The target is a DUF1488 domain-containing protein from Betaproteobacteria.

Target sequence: MTIAFPSVEAWDANRGVVAFPADDNGKRVHCAISWEALQDNFDGNDVAPLDCFRANRGAIEAKAESFIRHGRSEPDGSILIRSQDGP

Starting nanobody, numbered sequentially along the chain: EVQLAESGGGLVEPGGSLRLSCAASGRIDGISLMGWGRQAPGKQRELVATITKRGAASYVDSVKGRFTISRDNAKNTVYLQMNSLKPEDTAVYYCNAFARESGGHSSVSWGQGTQVTVSS

In silico complex, binder last:
Amino acid sequence: MTIAFPSVEAWDANRGVVAFPADDNGKRVHCAISWEALQDNFDGNDVAPLDCFRANRGAIEAKAESFIRHGRSEPDGSILIRSQDGP
Amino acid sequence: EVQLAESGGGLVEPGGSLRLSCAASGRIDGISLMGWGRQAPGKQRELVATITKRGAASYVDSVKGRFTISRDNAKNTVYLQMNSLKPEDTAVYYCNAFARESGGHSSVSWGQGTQVTVSS
């Protein structure tokens, strides 16, 4: 089982998330982390959302990988990391 | 509930400057992030700039070095200083704000927009 994260990310102001893709054995998985999670779990109150994501990319991608491996997806198959999911 | 009111748009020559303002009112104590987006005719709305409560700013690459976002927390107002304006900056500019609600979730609010037109 191979999960990879391309080095791309975007701020989605309509959802208040940083969106980033994953490739799960060649299948695209749409991942996101909320601004609340960045503030609460990644010291994001003093850092713009994209900069906070970039500074914590490894930890955030590892959490997204764990969600993928354990089937913790949204009803549409996407991954959303929320504040209650911890660091 | 957060209400946002934009002002400062207008017509300007290439190379000119404009300063947009966005005043927030209502339930403003939870606002953690404010910003600007823009939508040109026939295009999707795109990010322009964001600023945190403590003043950390971020910009889309196409405006870096030309636009400056700032915020006056006492007035609950965010500003966008736009210098060296180009015709491709022509768009409706929208202010947004993200506020933490009781219950731990956030809401996004958008203003009605202000037109910026850059033409020779």

Every structure described here, and every gain, loss or lack of change, is a computational estimate rather than a measurement.

The first candidate carries F98Y, in the binder's CDR3. The starting design cannot be placed reliably on the target, so Phe98 has no contacts to assign. The modelled interface improves, and this candidate becomes the running best. Tyr98 lies against target Trp11, Ala13 and Gly16 and forms a hydrogen bond with the backbone of Ala13. Tyrosine keeps the aromatic ring and adds a hydroxyl, which may help fix the ring in one position on this largely nonpolar patch.

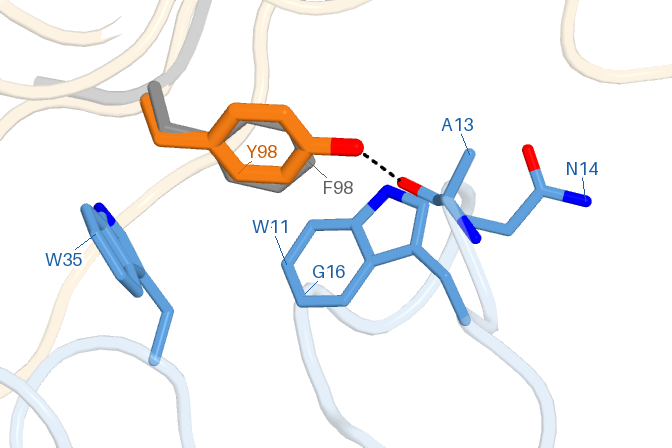
F98Y beside target Trp11, Ala13, Asn14, Gly16 and Trp35, with the old side chain in gray, the new one in orange and target residues in blue. Here and below, any dashes link polar atoms that lie close in one sampled model; the text goes by what most predictions agree on, which may be fewer bonds.

S58V changes a CDR2 serine that only grazes target Ala48. Predicted affinity decreases, and the edit is dropped. The binder no longer settles into a dependable position, so there are no new contacts to inspect. The serine's faint contact does not explain the loss.

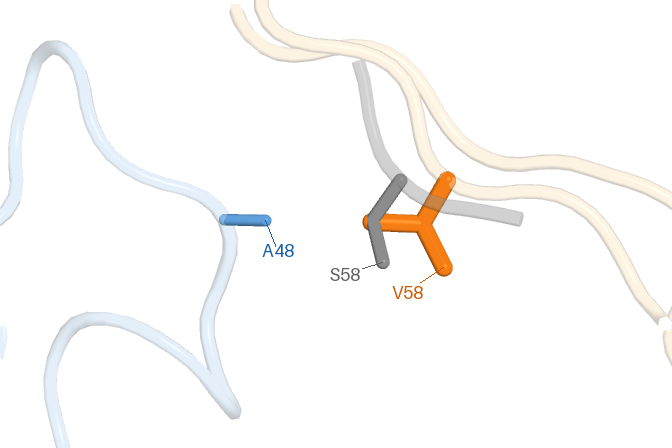
S58V shown with target Ala48.

In CDR1, L33I replaces a leucine that rests against target Trp11, Trp35 and Pro49. The result is a large predicted loss, and Leu33 stays. This candidate has no reliable placement either. Isoleucine matches leucine in size and is similarly hydrophobic, but it branches closer to the backbone, which suggests that shape matters for fitting among these target rings.

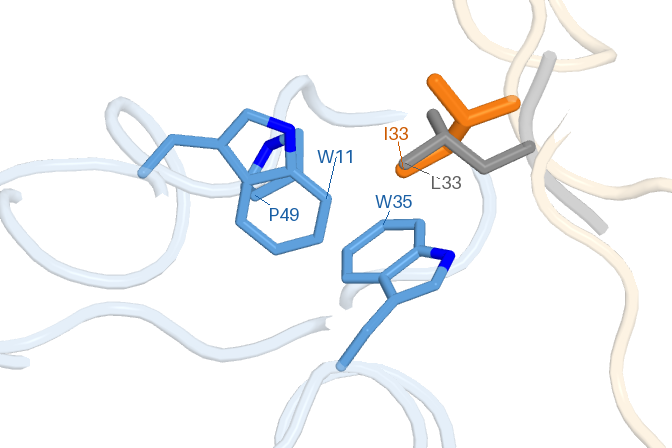
L33I among target Trp11, Trp35 and Pro49.

A56D+S106Y alters two binder loops at once. Ala56 in CDR2 sits against target Val47, while Ser106 in CDR3 hydrogen-bonds to target Glu36. The candidate comes out behind in the prediction and is set aside. Its position on the target is uncertain. A charge next to the nonpolar valine could be costly, as could a bulky ring in place of a small hydrogen-bond donor, but the two effects cannot be separated.

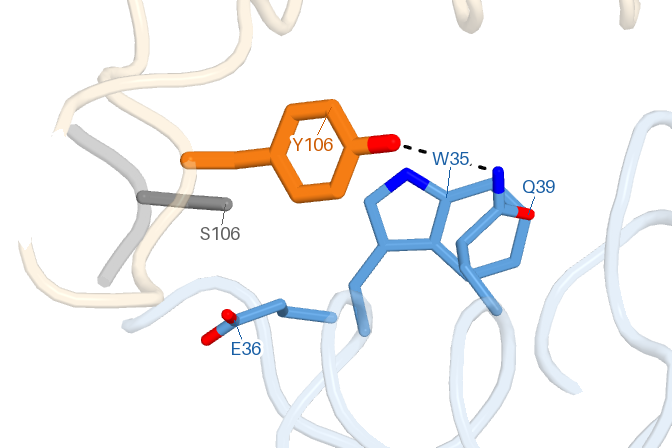
S106Y shown with target Trp35, Glu36 and Gln39.

T50I+S102G also pairs a CDR2 edit with one in CDR3. Thr50 makes only glancing contact with target Trp11, Ala48 and Pro49, and Ser102 has no lasting partner on the target. Predicted affinity increases, so both edits join F98Y in the running best. Ile50 now presses against target Pro49, while Gly102 remains unengaged. A larger nonpolar side chain meeting the proline ring is a plausible reason, although glycine could also help by letting CDR3 bend differently. Neither edit can be credited alone.

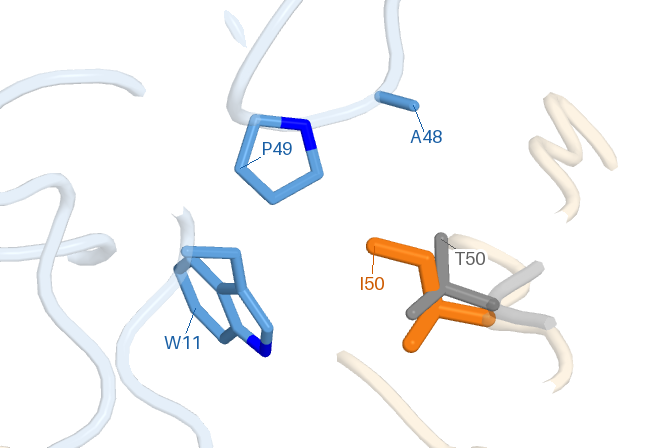
T50I beside target Trp11, Ala48 and Pro49.

H105K replaces a CDR3 histidine that brushes target Glu36 and Arg82. The prediction is essentially unchanged, and the running best keeps its histidine. Lys105 finds no persistent contact, not even with the acidic Glu36, so the histidine's light contacts probably contribute little.

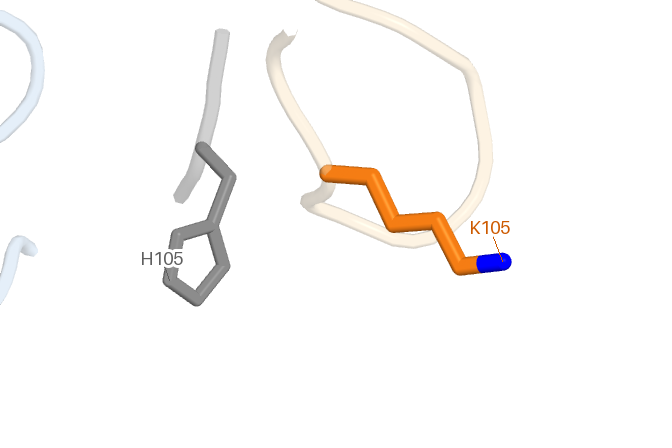
H105K with the old binder laid onto the new pose and no target residue close enough to draw.

H105R puts arginine in place of the same histidine, with its marginal contacts to target Glu36 and Arg82. This candidate is level with the running best by the score and is not kept. Arg105 just skims Glu36. Neither positively charged replacement forms a steady salt bridge, which fits a position at the rim of the interface.

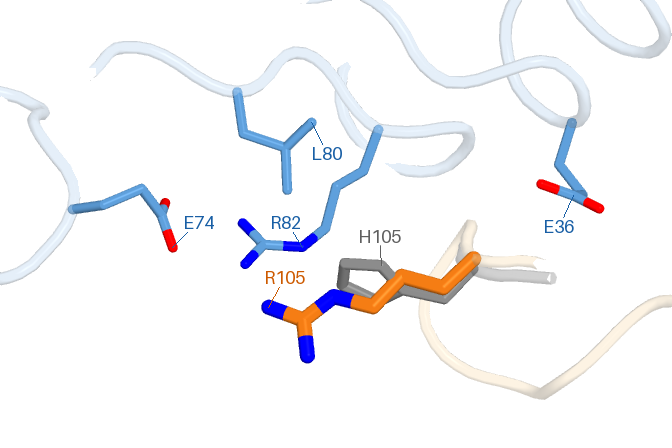
H105R shown with target Glu36, Glu74, Leu80 and Arg82.

I28T makes a CDR1 residue smaller and more polar, at a position where Ile28 has no regular contact with the target. Predicted affinity holds steady, and Ile28 remains. Threonine does not engage the target either, so the change in chemistry probably goes unfelt at the interface.

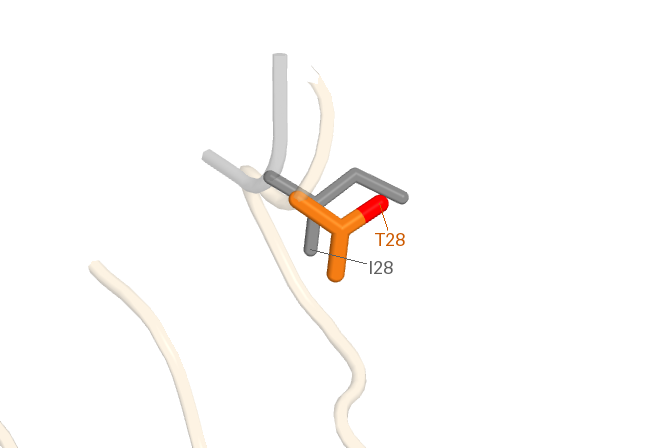
I28T, with no target residue near enough to be drawn.

Y98L removes the aromatic ring from CDR3 position 98. In the running best, Tyr98 lies against target Trp11, Ala13 and Gly16, with hydrogen bonds to Trp11 and the Ala13 backbone. There is neither a predicted gain nor a loss, and tyrosine is retained. Leu98 gives up those hydrogen bonds but touches target Trp11, Gly16 and Trp35. Elsewhere, binder Arg100 gains a hydrogen bond to target Gln39, and target Asn14 picks up packing from binder Val108 and a hydrogen bond from binder Trp110. These adjustments may offset what is lost, so the hydroxyl does not appear indispensable in this background.

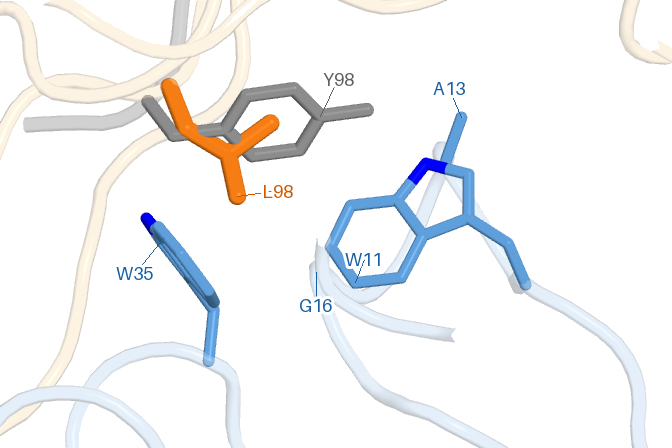
Y98L among target Trp11, Ala13, Gly16 and Trp35.

R54N shortens and neutralizes a CDR2 arginine that leans on target Asp46 and forms a salt bridge with it. The modelled interface is about as good as before, and the edit is not adopted. Asn54 hydrogen-bonds to Asp46 and to the backbone of target Asn45, against which it also rests, and binder Arg100 gains a hydrogen bond to target Gln39. Neutral hydrogen bonds seem able to stand in for the charge pair on this polar target loop.

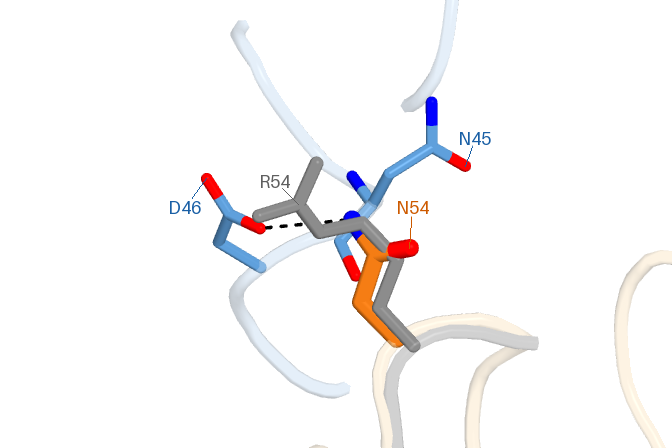
R54N beside target Asn45 and Asp46.

G103F adds a large ring in CDR3, where Gly103 has no consistent target contact. The candidate ties with the running best in the prediction, so glycine stays. Phe103 reaches target Ser83 and Gln84, but the backbone of binder Ser106 loses a hydrogen bond to target Glu36. The two changes may cancel, or a ring laid on polar residues may simply offer little.

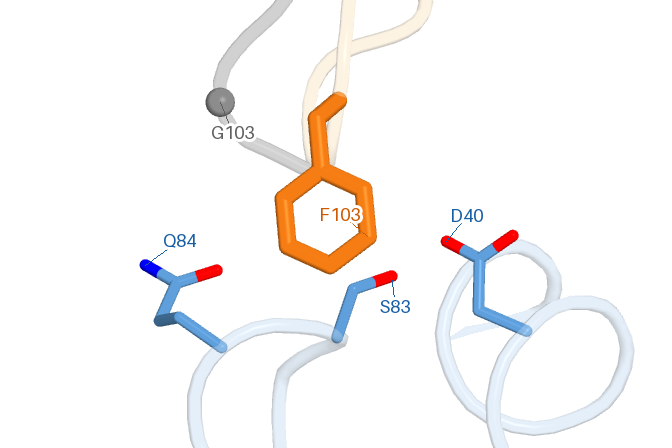
G103F with target Asp40, Ser83 and Gln84, the old binder laid onto the new pose.

S32D introduces a negative charge in CDR1, where Ser32 hydrogen-bonds to Trp35 and Gln39 on a target helix. The modelled interface improves greatly, and the edit is carried into the running best. Asp32 keeps a hydrogen bond to Gln39 and now rests against Trp35. Binder Tyr98 and Arg100 also come into contact with Trp35 as binder Thr52 leaves it, and binder Ala56 gains contact with target Asp46. A carboxylate is a good acceptor for the glutamine's amide, but the spread of changes suggests that part of the benefit comes from a better seating of the loops around Trp35.

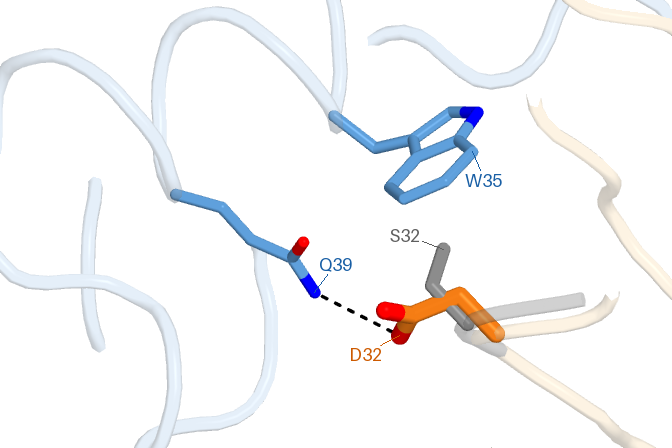
S32D beside target Trp35 and Gln39.

R100N changes a CDR3 arginine that now lies along target Trp35 and Glu36, hydrogen-bonds to Gln39 and forms a salt bridge with Asp40. The candidate is inferior by the score, and Arg100 is kept. Asn100 manages only faint contact with Trp35 and Glu36. Asparagine probably lacks the reach to span this stretch of helix, and it has no charge to pair with Asp40.

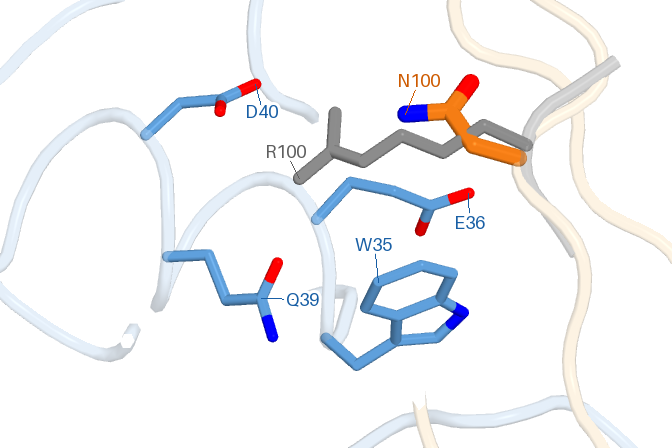
R100N shown with target Trp35, Glu36, Gln39 and Asp40.

S58V is tried on the present running best, in which Ser58 lightly touches target Ala48 and Asp51. Predicted affinity stays about the same, and serine remains. Val58 settles against target Ala48, Leu50 and Asp51, but the added contact brings no evident benefit. The same edit gives a predicted loss in the earlier background, so its effect appears to depend on the rest of the binder.

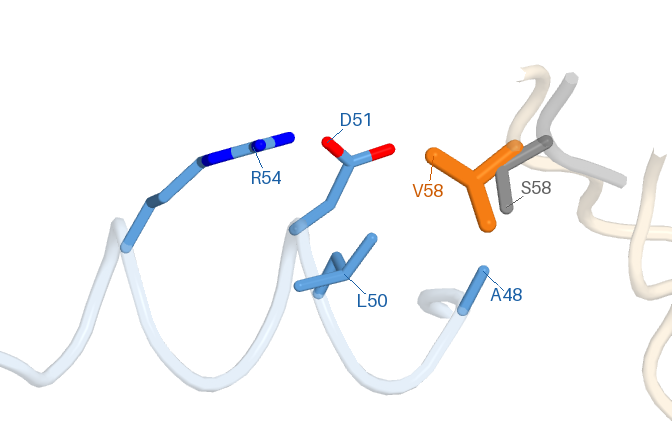
S58V beside the target's Ala48, Leu50, Asp51 and Arg54.

G103P swaps the most flexible residue for the most constrained, at a CDR3 position that still has no stable partner on the target. The predicted effect is neutral, and the edit is left out. Pro103 makes no lasting contact either. Since phenylalanine is tolerated too, the loop does not seem to need glycine's freedom here.

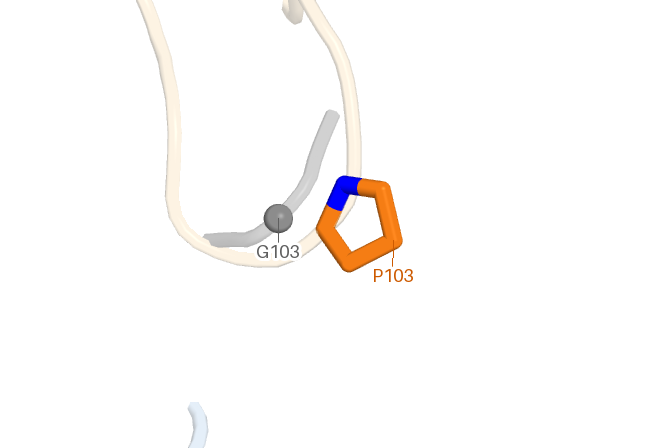
G103P, with no target residue within drawing distance.

Y98W enlarges the CDR3 ring that touches target Trp11, Ala13, Gly16 and Trp35 and hydrogen-bonds to Trp11 and the Ala13 backbone. The candidate comes out even in the prediction, leaving Tyr98 in place. Trp98 retains the backbone bond and the packing with Trp11, Ala13 and Trp35, but loses the Gly16 contact and the bond to Trp11. Binder Thr52 gains a hydrogen bond to the backbone of target Asn45, and binder Val108 and Trp110 engage target Asn14, as they do with Leu98. This patch appears to accept several bulky, mostly nonpolar side chains, with other residues adjusting around them.

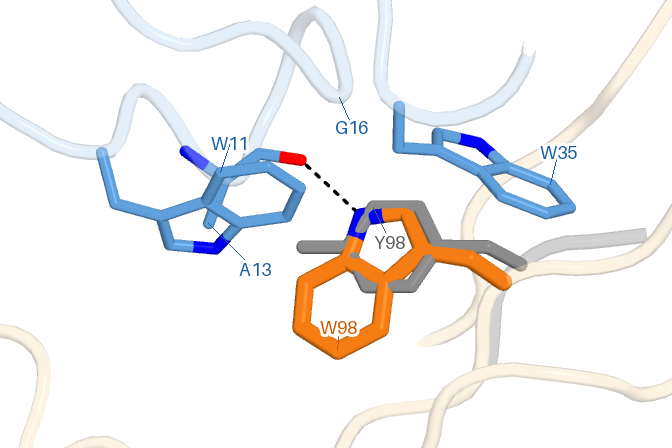
Y98W among target Trp11, Ala13, Gly16 and Trp35.

G30S+S58V combines an edit at CDR1 Gly30, which has no sustained target contact, with one at CDR2 Ser58, which grazes target Ala48 and Asp51. The modelled interface deteriorates, and neither edit is kept. Ser30 remains unengaged, while Val58 again meets target Ala48, Leu50 and Asp51. Because S58V alone is neutral in this background, the loss points to G30S or to the combination. The contacts do not explain it, though glycine may permit a CDR1 shape that positions nearby Asp32 and Leu33.

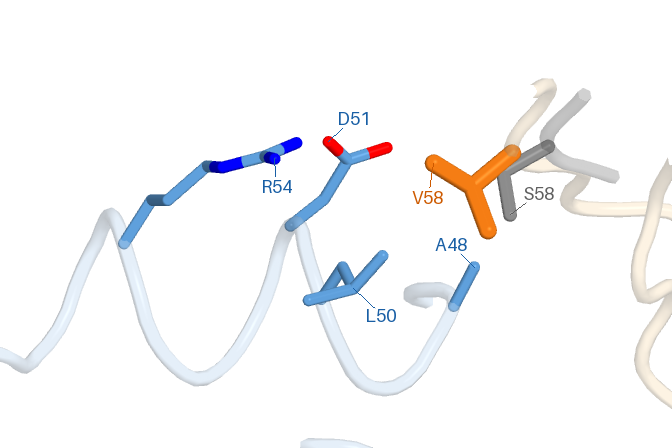
S58V from the G30S+S58V candidate, with the target's Ala48, Leu50, Asp51 and Arg54.

L33V shortens the CDR1 leucine that sits among target Trp11, Trp35 and Pro49. Predicted affinity decreases, and leucine is retained. Val33 still touches Trp35 but no longer reaches Trp11 or Pro49. Size is unlikely to be the whole reason, since isoleucine also brings a predicted loss. Both replacements branch next to the backbone, whereas leucine carries its branch farther out, where it can apparently meet the surrounding rings.

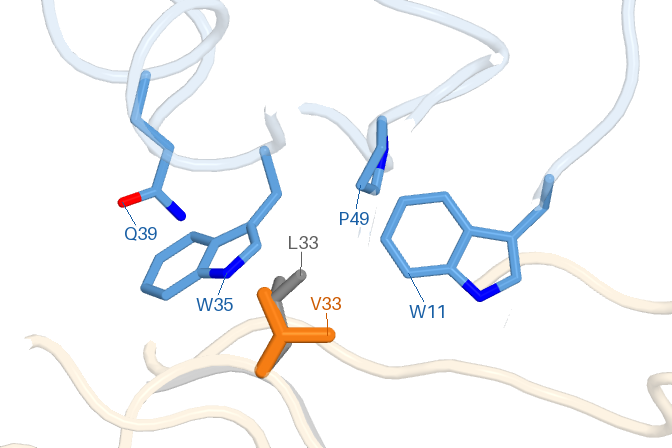
L33V shown with target Trp11, Trp35, Gln39 and Pro49.

The best design overall carries S32D+T50I+F98Y+S102G. It is far superior to the start by the score, and its interface is predicted with confidence.

Final sequence: EVQLAESGGGLVEPGGSLRLSCAASGRIDGIDLMGWGRQAPGKQRELVAIITKRGAASYVDSVKGRFTISRDNAKNTVYLQMNSLKPEDTAVYYCNAYAREGGGHSSVSWGQGTQVTVSS

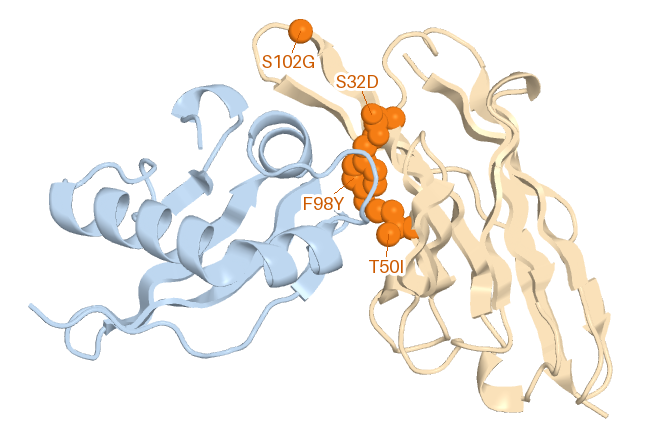
The whole final complex, with the target in pale blue, the binder in pale orange and the side chains that differ from the start as orange spheres.

The predictions favor a binder that covers the nonpolar surface formed by target Trp11, Trp35 and Pro49. Leucine is the preferred residue at binder position 33, supported by framework Leu47 on Trp11 and by Ile50 on Trp11 and Pro49, although the gain with Ile50 is seen only together with Gly102. Position 98 suits a bulky, mostly nonpolar side chain: tyrosine comes out ahead of the starting phenylalanine, and leucine and tryptophan match it in later backgrounds. Framework Trp110 adds contact with target Ala13.

Around this core, the predictions favor well-matched polar groups. The target helix running from Trp35 to Asp40 is best met by aspartate at binder position 32 and a long, positive arginine at 100, with the small Ser106 hydrogen-bonding to Trp35 and Glu36. On the target loop from Asn45 to Val47, binder position 54 can offer either a salt bridge or neutral hydrogen bonds, while the compact Ala56 lies close against the surface.

The edits to avoid, by these predictions, are isoleucine or valine at binder position 33, asparagine at 100, and the pairs A56D+S106Y and G30S+S58V. Valine at 58 is neutral at best, and the replacements tried at the peripheral positions 28, 103 and 105 offer no predicted gain.